Client: The target is 5-carboxymethyl-2-hydroxymuconate isomerase from Alphaproteobacteria.

Target sequence: MPNVKLYIDDSRYAEARPRISALLPGLRDMLCARLEVDRAACQLAVLPVLALPDQPGINAELHVLPRASRSRDRLEAVAAELRTLLAQDSGLTVAVRIVTLDAATYVALK

Starting antibody Fv: VH: QVQLVQSGAEVKKPGASVKVSCKAFGYNFTLYYIHWVRQAPGQGLEWVGWIKPSSGSTNYAQKFQGRVTMTRDTSISTAYMELSRLRSDDTAVYYCARDLEEEDALAIWGQGTMVTVSS VL: DIQMTQSPSSVSASVGDRVTIACRASESINSVLNWYQQRPGKAPQLLIYAASRLASGVPSRFSGSGSGTDFTLTINSLQPEDFATYYCQQYKSLPLTFGGGTKLEIK

This is the structural model for those sequences.
Amino acid sequence: MPNVKLYIDDSRYAEARPRISALLPGLRDMLCARLEVDRAACQLAVLPVLALPDQPGINAELHVLPRASRSRDRLEAVAAELRTLLAQDSGLTVAVRIVTLDAATYVALK
Amino acid sequence: QVQLVQSGAEVKKPGASVKVSCKAFGYNFTLYYIHWVRQAPGQGLEWVGWIKPSSGSTNYAQKFQGRVTMTRDTSISTAYMELSRLRSDDTAVYYCARDLEEEDALAIWGQGTMVTVSS
Amino acid sequence: DIQMTQSPSSVSASVGDRVTIACRASESINSVLNWYQQRPGKAPQLLIYAASRLASGVPSRFSGSGSGTDFTLTINSLQPEDFATYYCQQYKSLPLTFGGGTKLEIK
Repeated sequence: MPNVKLYIDDSRYAEARPRISALLPGLRDMLCARLEVDRAACQLAVLPVLALPDQPGINAELHVLPRASRSRDRLEAVAAELRTLLAQDSGLTVAVRIVTLDAATYVALK
Repeated sequence: QVQLVQSGAEVKKPGASVKVSCKAFGYNFTLYYIHWVRQAPGQGLEWVGWIKPSSGSTNYAQKFQGRVTMTRDTSISTAYMELSRLRSDDTAVYYCARDLEEEDALAIWGQGTMVTVSS
Repeated sequence: DIQMTQSPSSVSASVGDRVTIACRASESINSVLNWYQQRPGKAPQLLIYAASRLASGVPSRFSGSGSGTDFTLTINSLQPEDFATYYCQQYKSLPLTFGGGTKLEIK
């Protein structure tokens, strides 16, 4: 699964919200295709946050479980594509962080 | 009940091709990868590759790249593995196996299909 | 490719014994390791995934431990049905690779 949180600078949120909301289905489809999961396994949320003005307008955080197909190179490519889509849509600077969870200790009740 | 049922044993000559089928029962075929694993007589297990049935996306071990093709037909919940340009060292039992949704752990195995390549 | 080395290649034991089987990866695989049991003439069956998690329906006498490069499968109080060949398999990277197997025989 990917569990995805998009932290957006709250000073830019009201202006950006309609475009980001419209982009979310396409982001989910891209992530599902690249990570090879069904839509139900891909959770996205947008969270307005207080941020410093010299930081990226969007900080995207992805938590994923390890799979052999999810090499560092593959995850770097997913991060790059996500960054491009978010930046093109919003006009904001975007950072992306992907964290692989520990399969032995991870627990989820869905 | 969840199970995978494979096609019957095959005897082939060197240079021929073989296509093994794997029909899934008792679960949503599109939610899980189907892996192919072979075992030569008296030998260990060797991963051949996988297919994601929803997309048809595949990945093959390098030693089989160019000789193996994995396909599926989602309307009949069936996966296929075709191996071409057979040689005697391809003689093995070929298994299909379903993984766990979020792990590359092979939880459900077919009964195996013996492929014998002899002149 | 990540090579998986199992030891011993075979072990003789009696019903009721405790047996450990080792698996070593050629590079760190964190905890992404599976164990399978294969009885003669049968398909393999998943025992353990993610190094230590029991698969559905597997008796509690089976346990797995380890992380990084060194892993063990432990069988407490062997039963007659436990005489089989055991394989480890990594899923850190493609291609997926198996250990060479450990054959557990009745003494």

Consultant: Every structure here is predicted, and each binding outcome is computed from those structures rather than measured.

Client: Numbering each chain sequentially, the first candidate combines heavy L31V and light L94F. Heavy Leu31 grazes target Asp38, while light Leu94 rests against target Ala68 and Ser69. What happens?

Consultant: It is predicted to bind far more weakly, so the starting design remains the incumbent. No reliable complex emerges. Phenylalanine may crowd that target loop, but either change could be responsible.

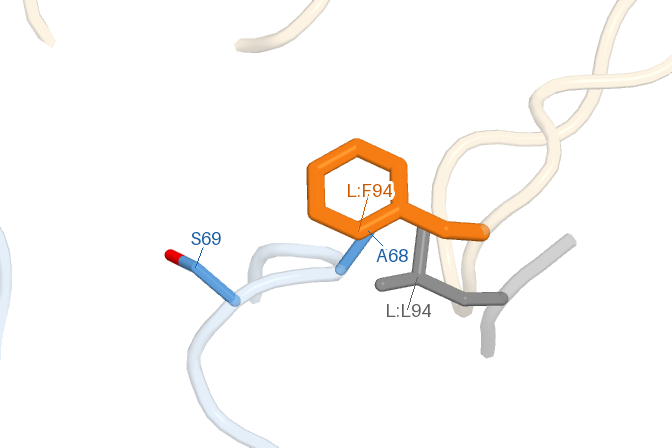
Light L94F beside target Ala68 and Ser69, with the old side chain gray, the new orange and target residues blue. Each close-up shows one of several predicted models, with close polar atoms joined by dashes; the discussion ignores those that don't recur across predictions.

Client: What about heavy L31K and W50Y? The leucine skims target Asp38, and the tryptophan lies against target Ser69.

Consultant: The predicted effect is positive, and both are kept. Heavy Lys31 remains peripheral, Tyr50 hydrogen-bonds to target Glu36, and heavy Glu103 gains a backbone bond to target Arg67. The new hydroxyl plausibly helps, though its contribution isn't isolated.

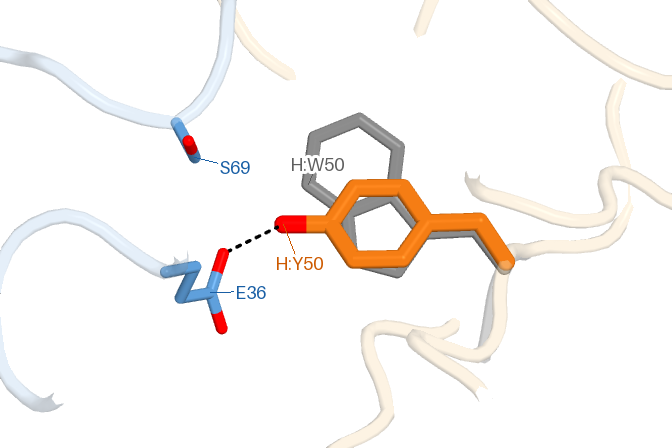
Heavy W50Y with target Glu36 and Ser69.

Client: Heavy Tyr33 hydrogen-bonds to target Glu36's backbone and side chain and leans on target Arg67. How does Y33H fare?

Consultant: It is predicted to boost binding and joins the incumbent. Histidine keeps only the backbone bond. Nearby, some polar contacts disappear, but heavy Tyr50 settles against target Glu36 and heavy Lys52 bonds to target Cys32's backbone. Perhaps the smaller ring lets its neighbours fit better.

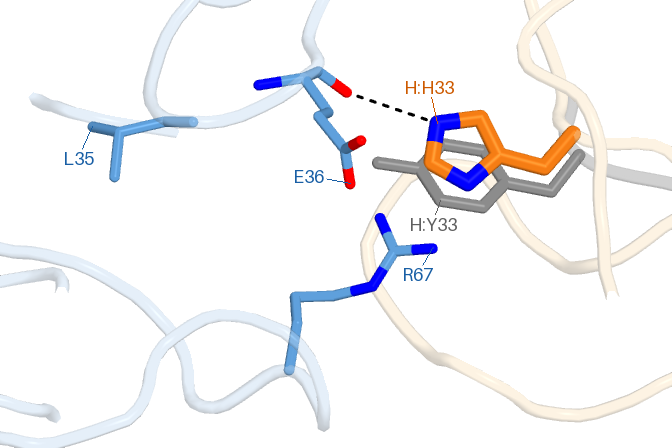
Heavy Y33H near target Leu35, Glu36 and Arg67.

Client: And heavy K31N with E102L? The lysine brushes target Asp38. The glutamate contacts target Met1 and Leu65, bonds to Met1's backbone and salt-bridges target Lys110.

Consultant: This pair is expected to hurt badly and is dropped. Heavy Asn31 stays marginal, while Leu102 preserves the packing but neither polar interaction, which is the likelier cause.

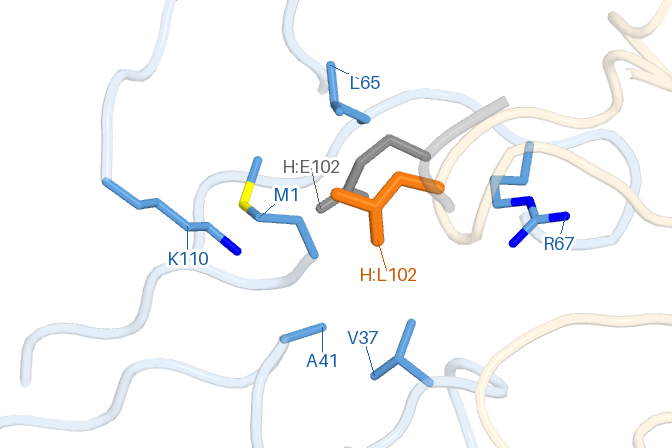
Heavy E102L among target residues including Met1, Leu65 and Lys110.

Client: Light Tyr91 shares a backbone-to-backbone hydrogen bond with target Ala68. What does Y91W do?

Consultant: It is predicted to diminish binding sharply, so tyrosine stays. The antibody can't be placed confidently. Even where the backbone makes the bond, a larger side chain may push it out of position.

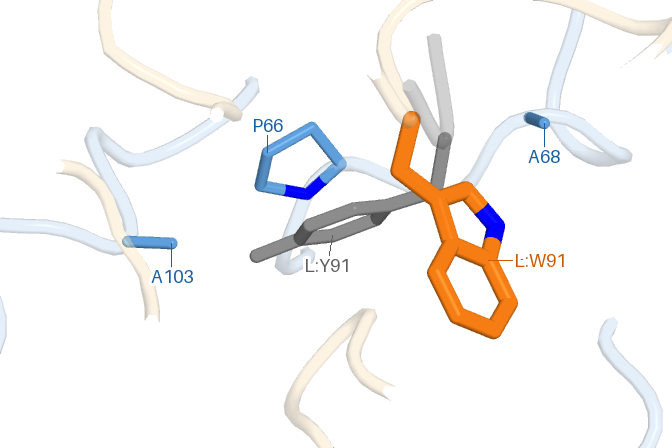
Light Y91W with target Pro66, Ala68 and Ala103.

Client: Heavy K52S replaces a lysine that bonds to the backbones of target Cys32 and Val37 and lies along Glu36 and Val37. The result?

Consultant: This candidate is predicted to bind more tightly and becomes the incumbent. Serine hardly reaches target Glu36, but heavy Ser57 regains a hydrogen bond to it, and heavy His33 gains one to target Arg67. Removing the long lysine may let those neighbours approach.

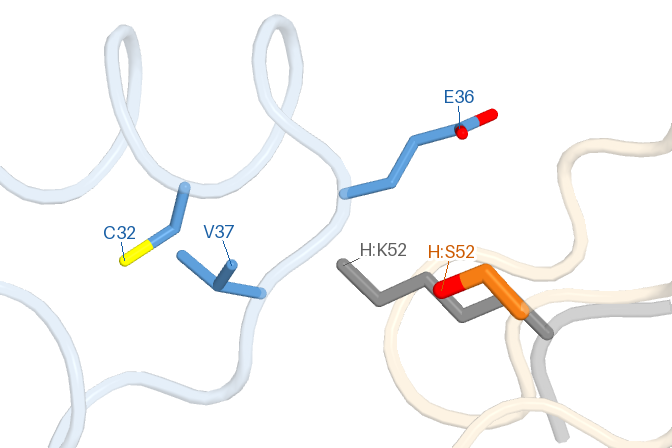
Heavy K52S beside target Cys32, Glu36 and Val37.

Client: How about heavy E103S with light S52L? The glutamate only skirts target Leu65, Arg67 and Ala103, and light Ser52 has no consistent contact.

Consultant: Together they are expected to help, and both carry forward. Heavy Ser103 makes a backbone hydrogen bond with target Arg67, while light Leu52 and Ala50 meet target Ala104. Added hydrophobic contact, a better-seated heavy loop or both could explain it.

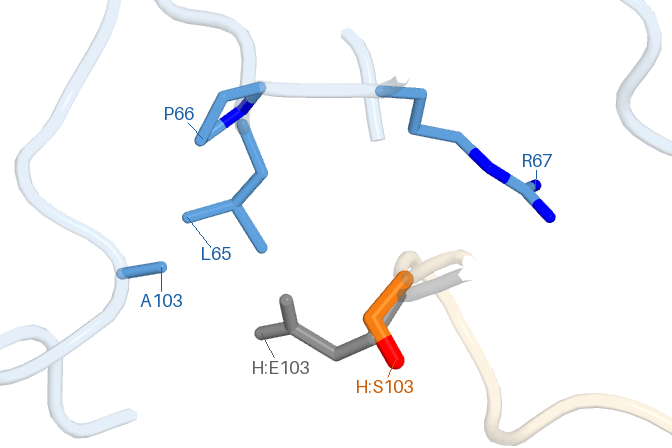
Heavy E103S with target Leu65, Pro66, Arg67 and Ala103.

Client: Next come heavy H33W and S103Q. The histidine nestles against target Glu36 and Arg67, hydrogen-bonding to both, and the serine has that backbone bond.

Consultant: The predicted effect is negative, so neither is kept. Glutamine preserves the backbone bond. Tryptophan retains the packing but loses the hydrogen bond to target Arg67, suggesting that bulk can't replace histidine's polar contact.

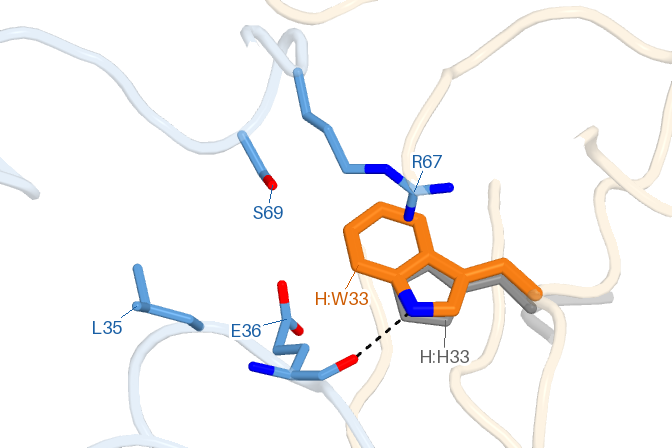
Heavy H33W near target Leu35, Glu36, Arg67 and Ser69.

Client: Heavy Asp99 and Glu101 form salt bridges with target Arg67 and Lys110, respectively. What of D99W plus E101Y?

Consultant: They are predicted to be strongly deleterious, and the incumbent stands. No dependable binding arrangement appears. Two bulky aromatics presumably leave the target's positive charges without these partners.

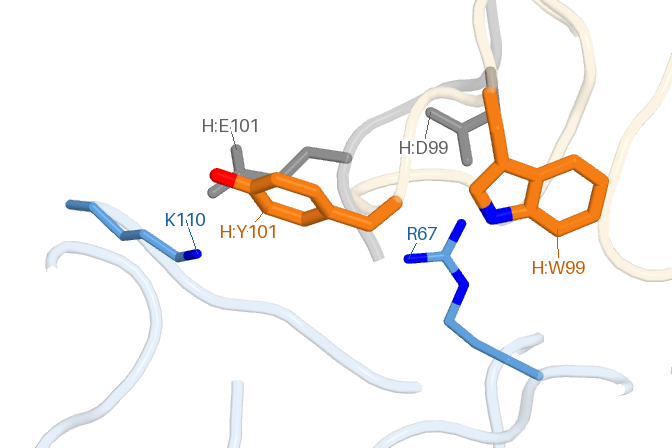
Heavy D99W and E101Y overlaid on the earlier design's pose, with target Arg67 and Lys110.

Client: And heavy Y50I, where tyrosine both touches and hydrogen-bonds to target Glu36?

Consultant: Binding is predicted to weaken, so tyrosine remains. Isoleucine makes no lasting contact, probably because it lacks both the reach and the hydroxyl.

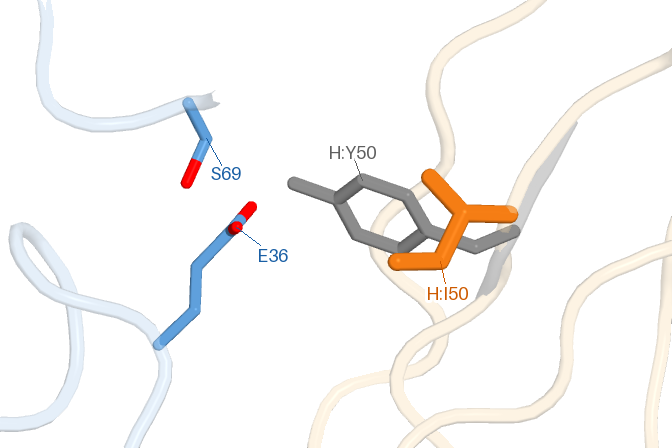
Heavy Y50I beside target Glu36 and Ser69.

Client: Heavy Asn59 just grazes target Glu36. What does N59R bring?

Consultant: It is predicted to be neutral and isn't adopted. Arginine salt-bridges target Glu36 but also approaches target Arg74, so attraction and repulsion may cancel.

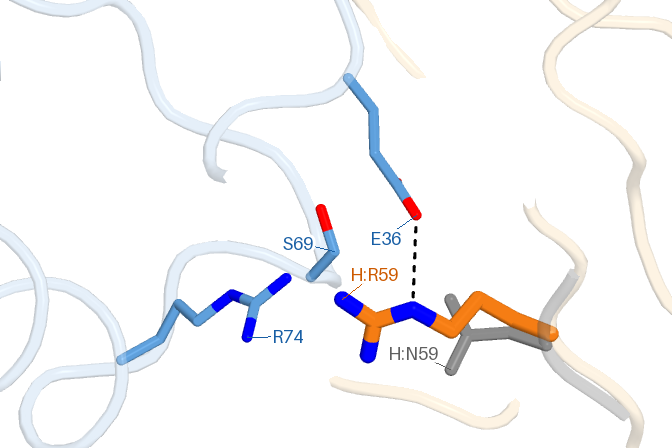
Heavy N59R with target Glu36, Ser69 and Arg74.

Client: Consider heavy S57K and D104Y. The serine bonds to target Glu36. The aspartate sits against target Arg67, salt-bridges it and bonds to target Ala68's backbone.

Consultant: Predicted binding falls steeply, and both are discarded. There is no trustworthy pose to inspect, but losing an acidic partner for target Arg67 is a plausible contributor.

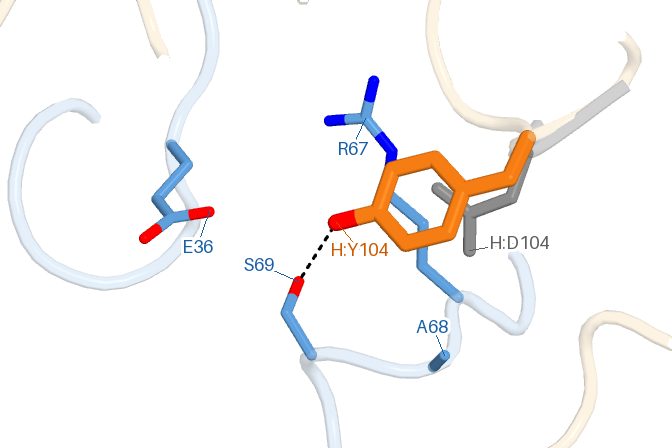
Heavy D104Y among target Glu36, Arg67, Ala68 and Ser69.

Client: Light Ala50 rests on target Ala103 and Ala104. How does A50D compare?

Consultant: Expected binding is about the same, so alanine stays. Aspartate keeps the target Ala103 contact. Packing is lost at target Ala104 and Met1, but heavy Glu101 and light Tyr91 gain contacts with target Arg67, possibly compensating.

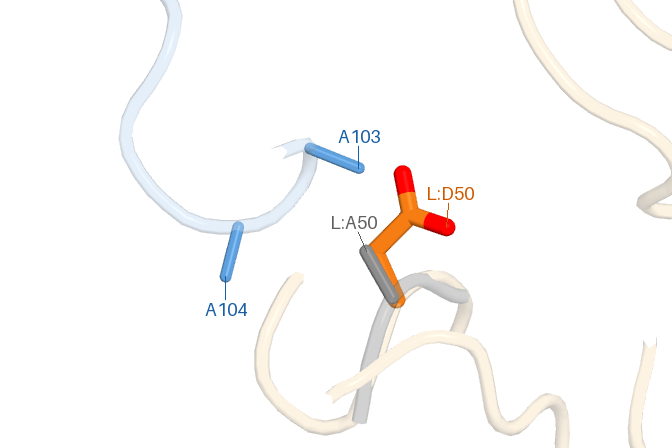
Light A50D beside target Ala103 and Ala104.

Client: What about heavy H33N with light R53V? The histidine engages target Glu36 and Arg67. The arginine bonds to the backbones of target Ala103 and Tyr106 and lies against target Ala104.

Consultant: The pair is expected to hurt and is set aside. Both replacements make only glancing contact, so they are probably too short, and valine's side chain cannot hydrogen-bond.

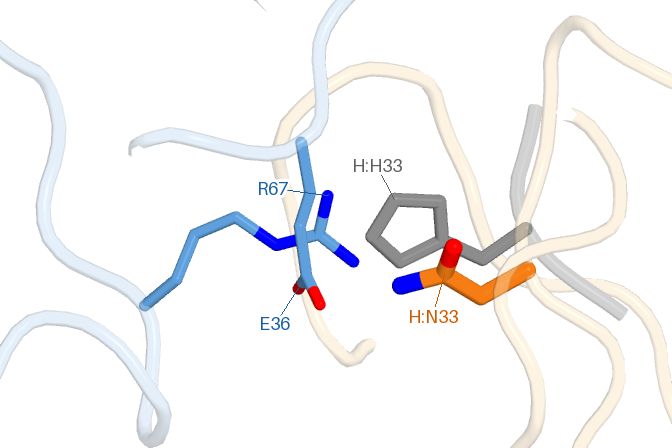
Heavy H33N with target Glu36 and Arg67.

Client: Heavy Ser54 lightly brushes target Val37 and Asp38. And S54N?

Consultant: The predicted effect is negligible, leaving the incumbent in place. Asparagine is equally peripheral, which may explain the tolerance.

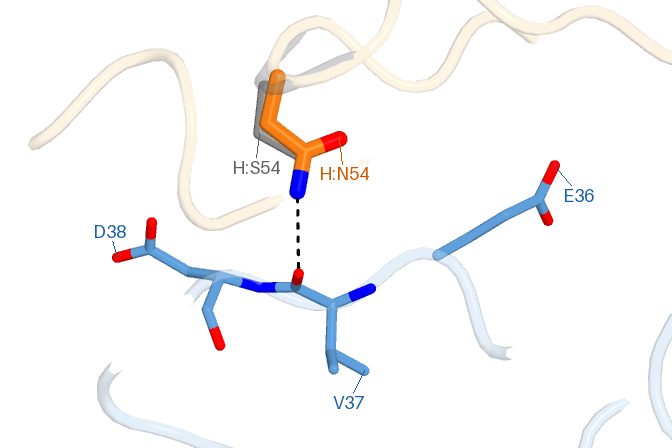
Heavy S54N near target Glu36, Val37 and Asp38.

Client: Heavy E101T comes with light L94Y. The glutamate pairs with target Lys110, and the leucine contacts target Ala68 and Ser69. What follows?

Consultant: This candidate is predicted to bind much more weakly and is rejected. Tyrosine keeps leucine's contacts, but threonine loses the salt bridge, and other contacts with target Glu36, Arg67 and Ala104 slip. The missing charge may matter, as may aromatic bulk at light position 94.

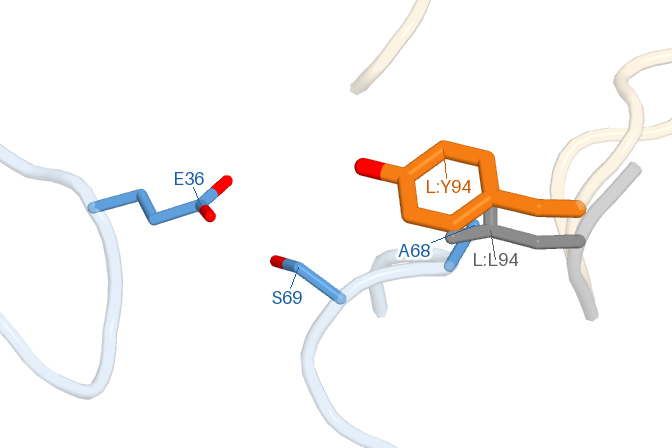
Light L94Y with target Glu36, Ala68 and Ser69.

Client: What of light R53K, given arginine's bonds to the target backbone at Ala103 and Tyr106 and its contact with Ala104?

Consultant: Predicted binding is essentially unchanged, and arginine is retained. Lysine reproduces all three contacts, suggesting that either long hydrogen-bond donor serves.

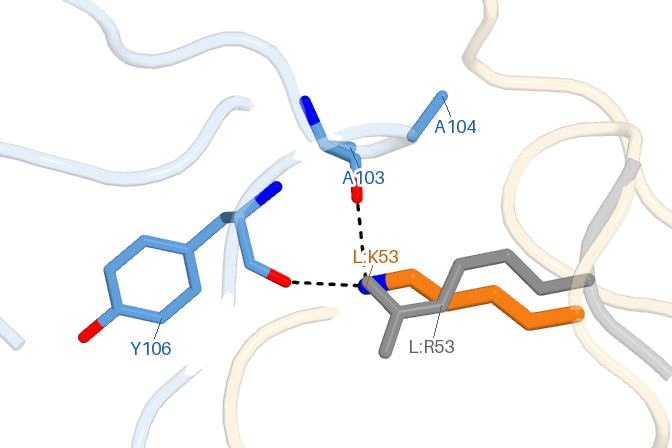
Light R53K beside target Ala103, Ala104 and Tyr106.

Client: Where does that leave the design?

Consultant: The overall best carries heavy L31K, Y33H, W50Y, K52S and E103S, plus light S52L. Its interface is confidently modelled, and it is predicted to bind far more tightly than the starting antibody.

Its sequence: VH: QVQLVQSGAEVKKPGASVKVSCKAFGYNFTKYHIHWVRQAPGQGLEWVGYISPSSGSTNYAQKFQGRVTMTRDTSISTAYMELSRLRSDDTAVYYCARDLEESDALAIWGQGTMVTVSS VL: DIQMTQSPSSVSASVGDRVTIACRASESINSVLNWYQQRPGKAPQLLIYAALRLASGVPSRFSGSGSGTDFTLTINSLQPEDFATYYCQQYKSLPLTFGGGTKLEIK

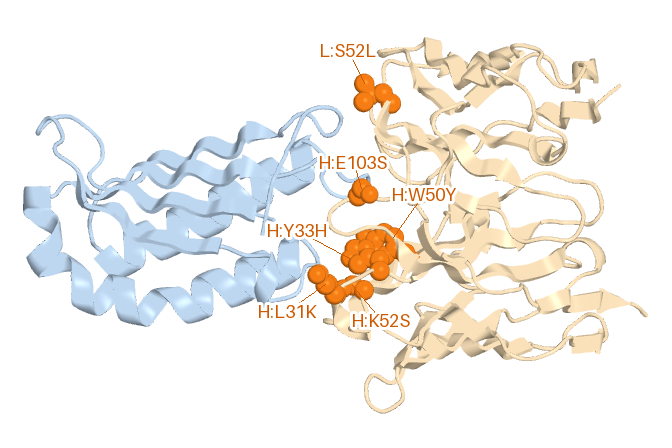
The whole final complex, with the target pale blue, the antibody pale orange and changed side chains as orange spheres.

Client: What does this target want from a binder?

Consultant: The predictions favor an acidic heavy CDR3, with Asp99 and Asp104 holding target Arg67, heavy Glu101 pairing with target Lys110, and heavy Glu102 bonding to target Met1. Around target Glu36, they favor the hydrogen bonds of heavy His33, Tyr50 and Ser57, with a small residue at heavy position 52.

On the light chain, they favor aliphatic contacts: Val32 against target Pro66, Ala50 and Leu52 against target Ala104, and Leu94 against target Ala68 and Ser69. Light position 91 prefers tyrosine to tryptophan, while light position 53 accepts arginine or lysine.

They argue against removing those contacting acids or adding bulk beside target Ala68, although much of that evidence comes from paired changes. An extra salt bridge next to a like charge brings no predicted gain.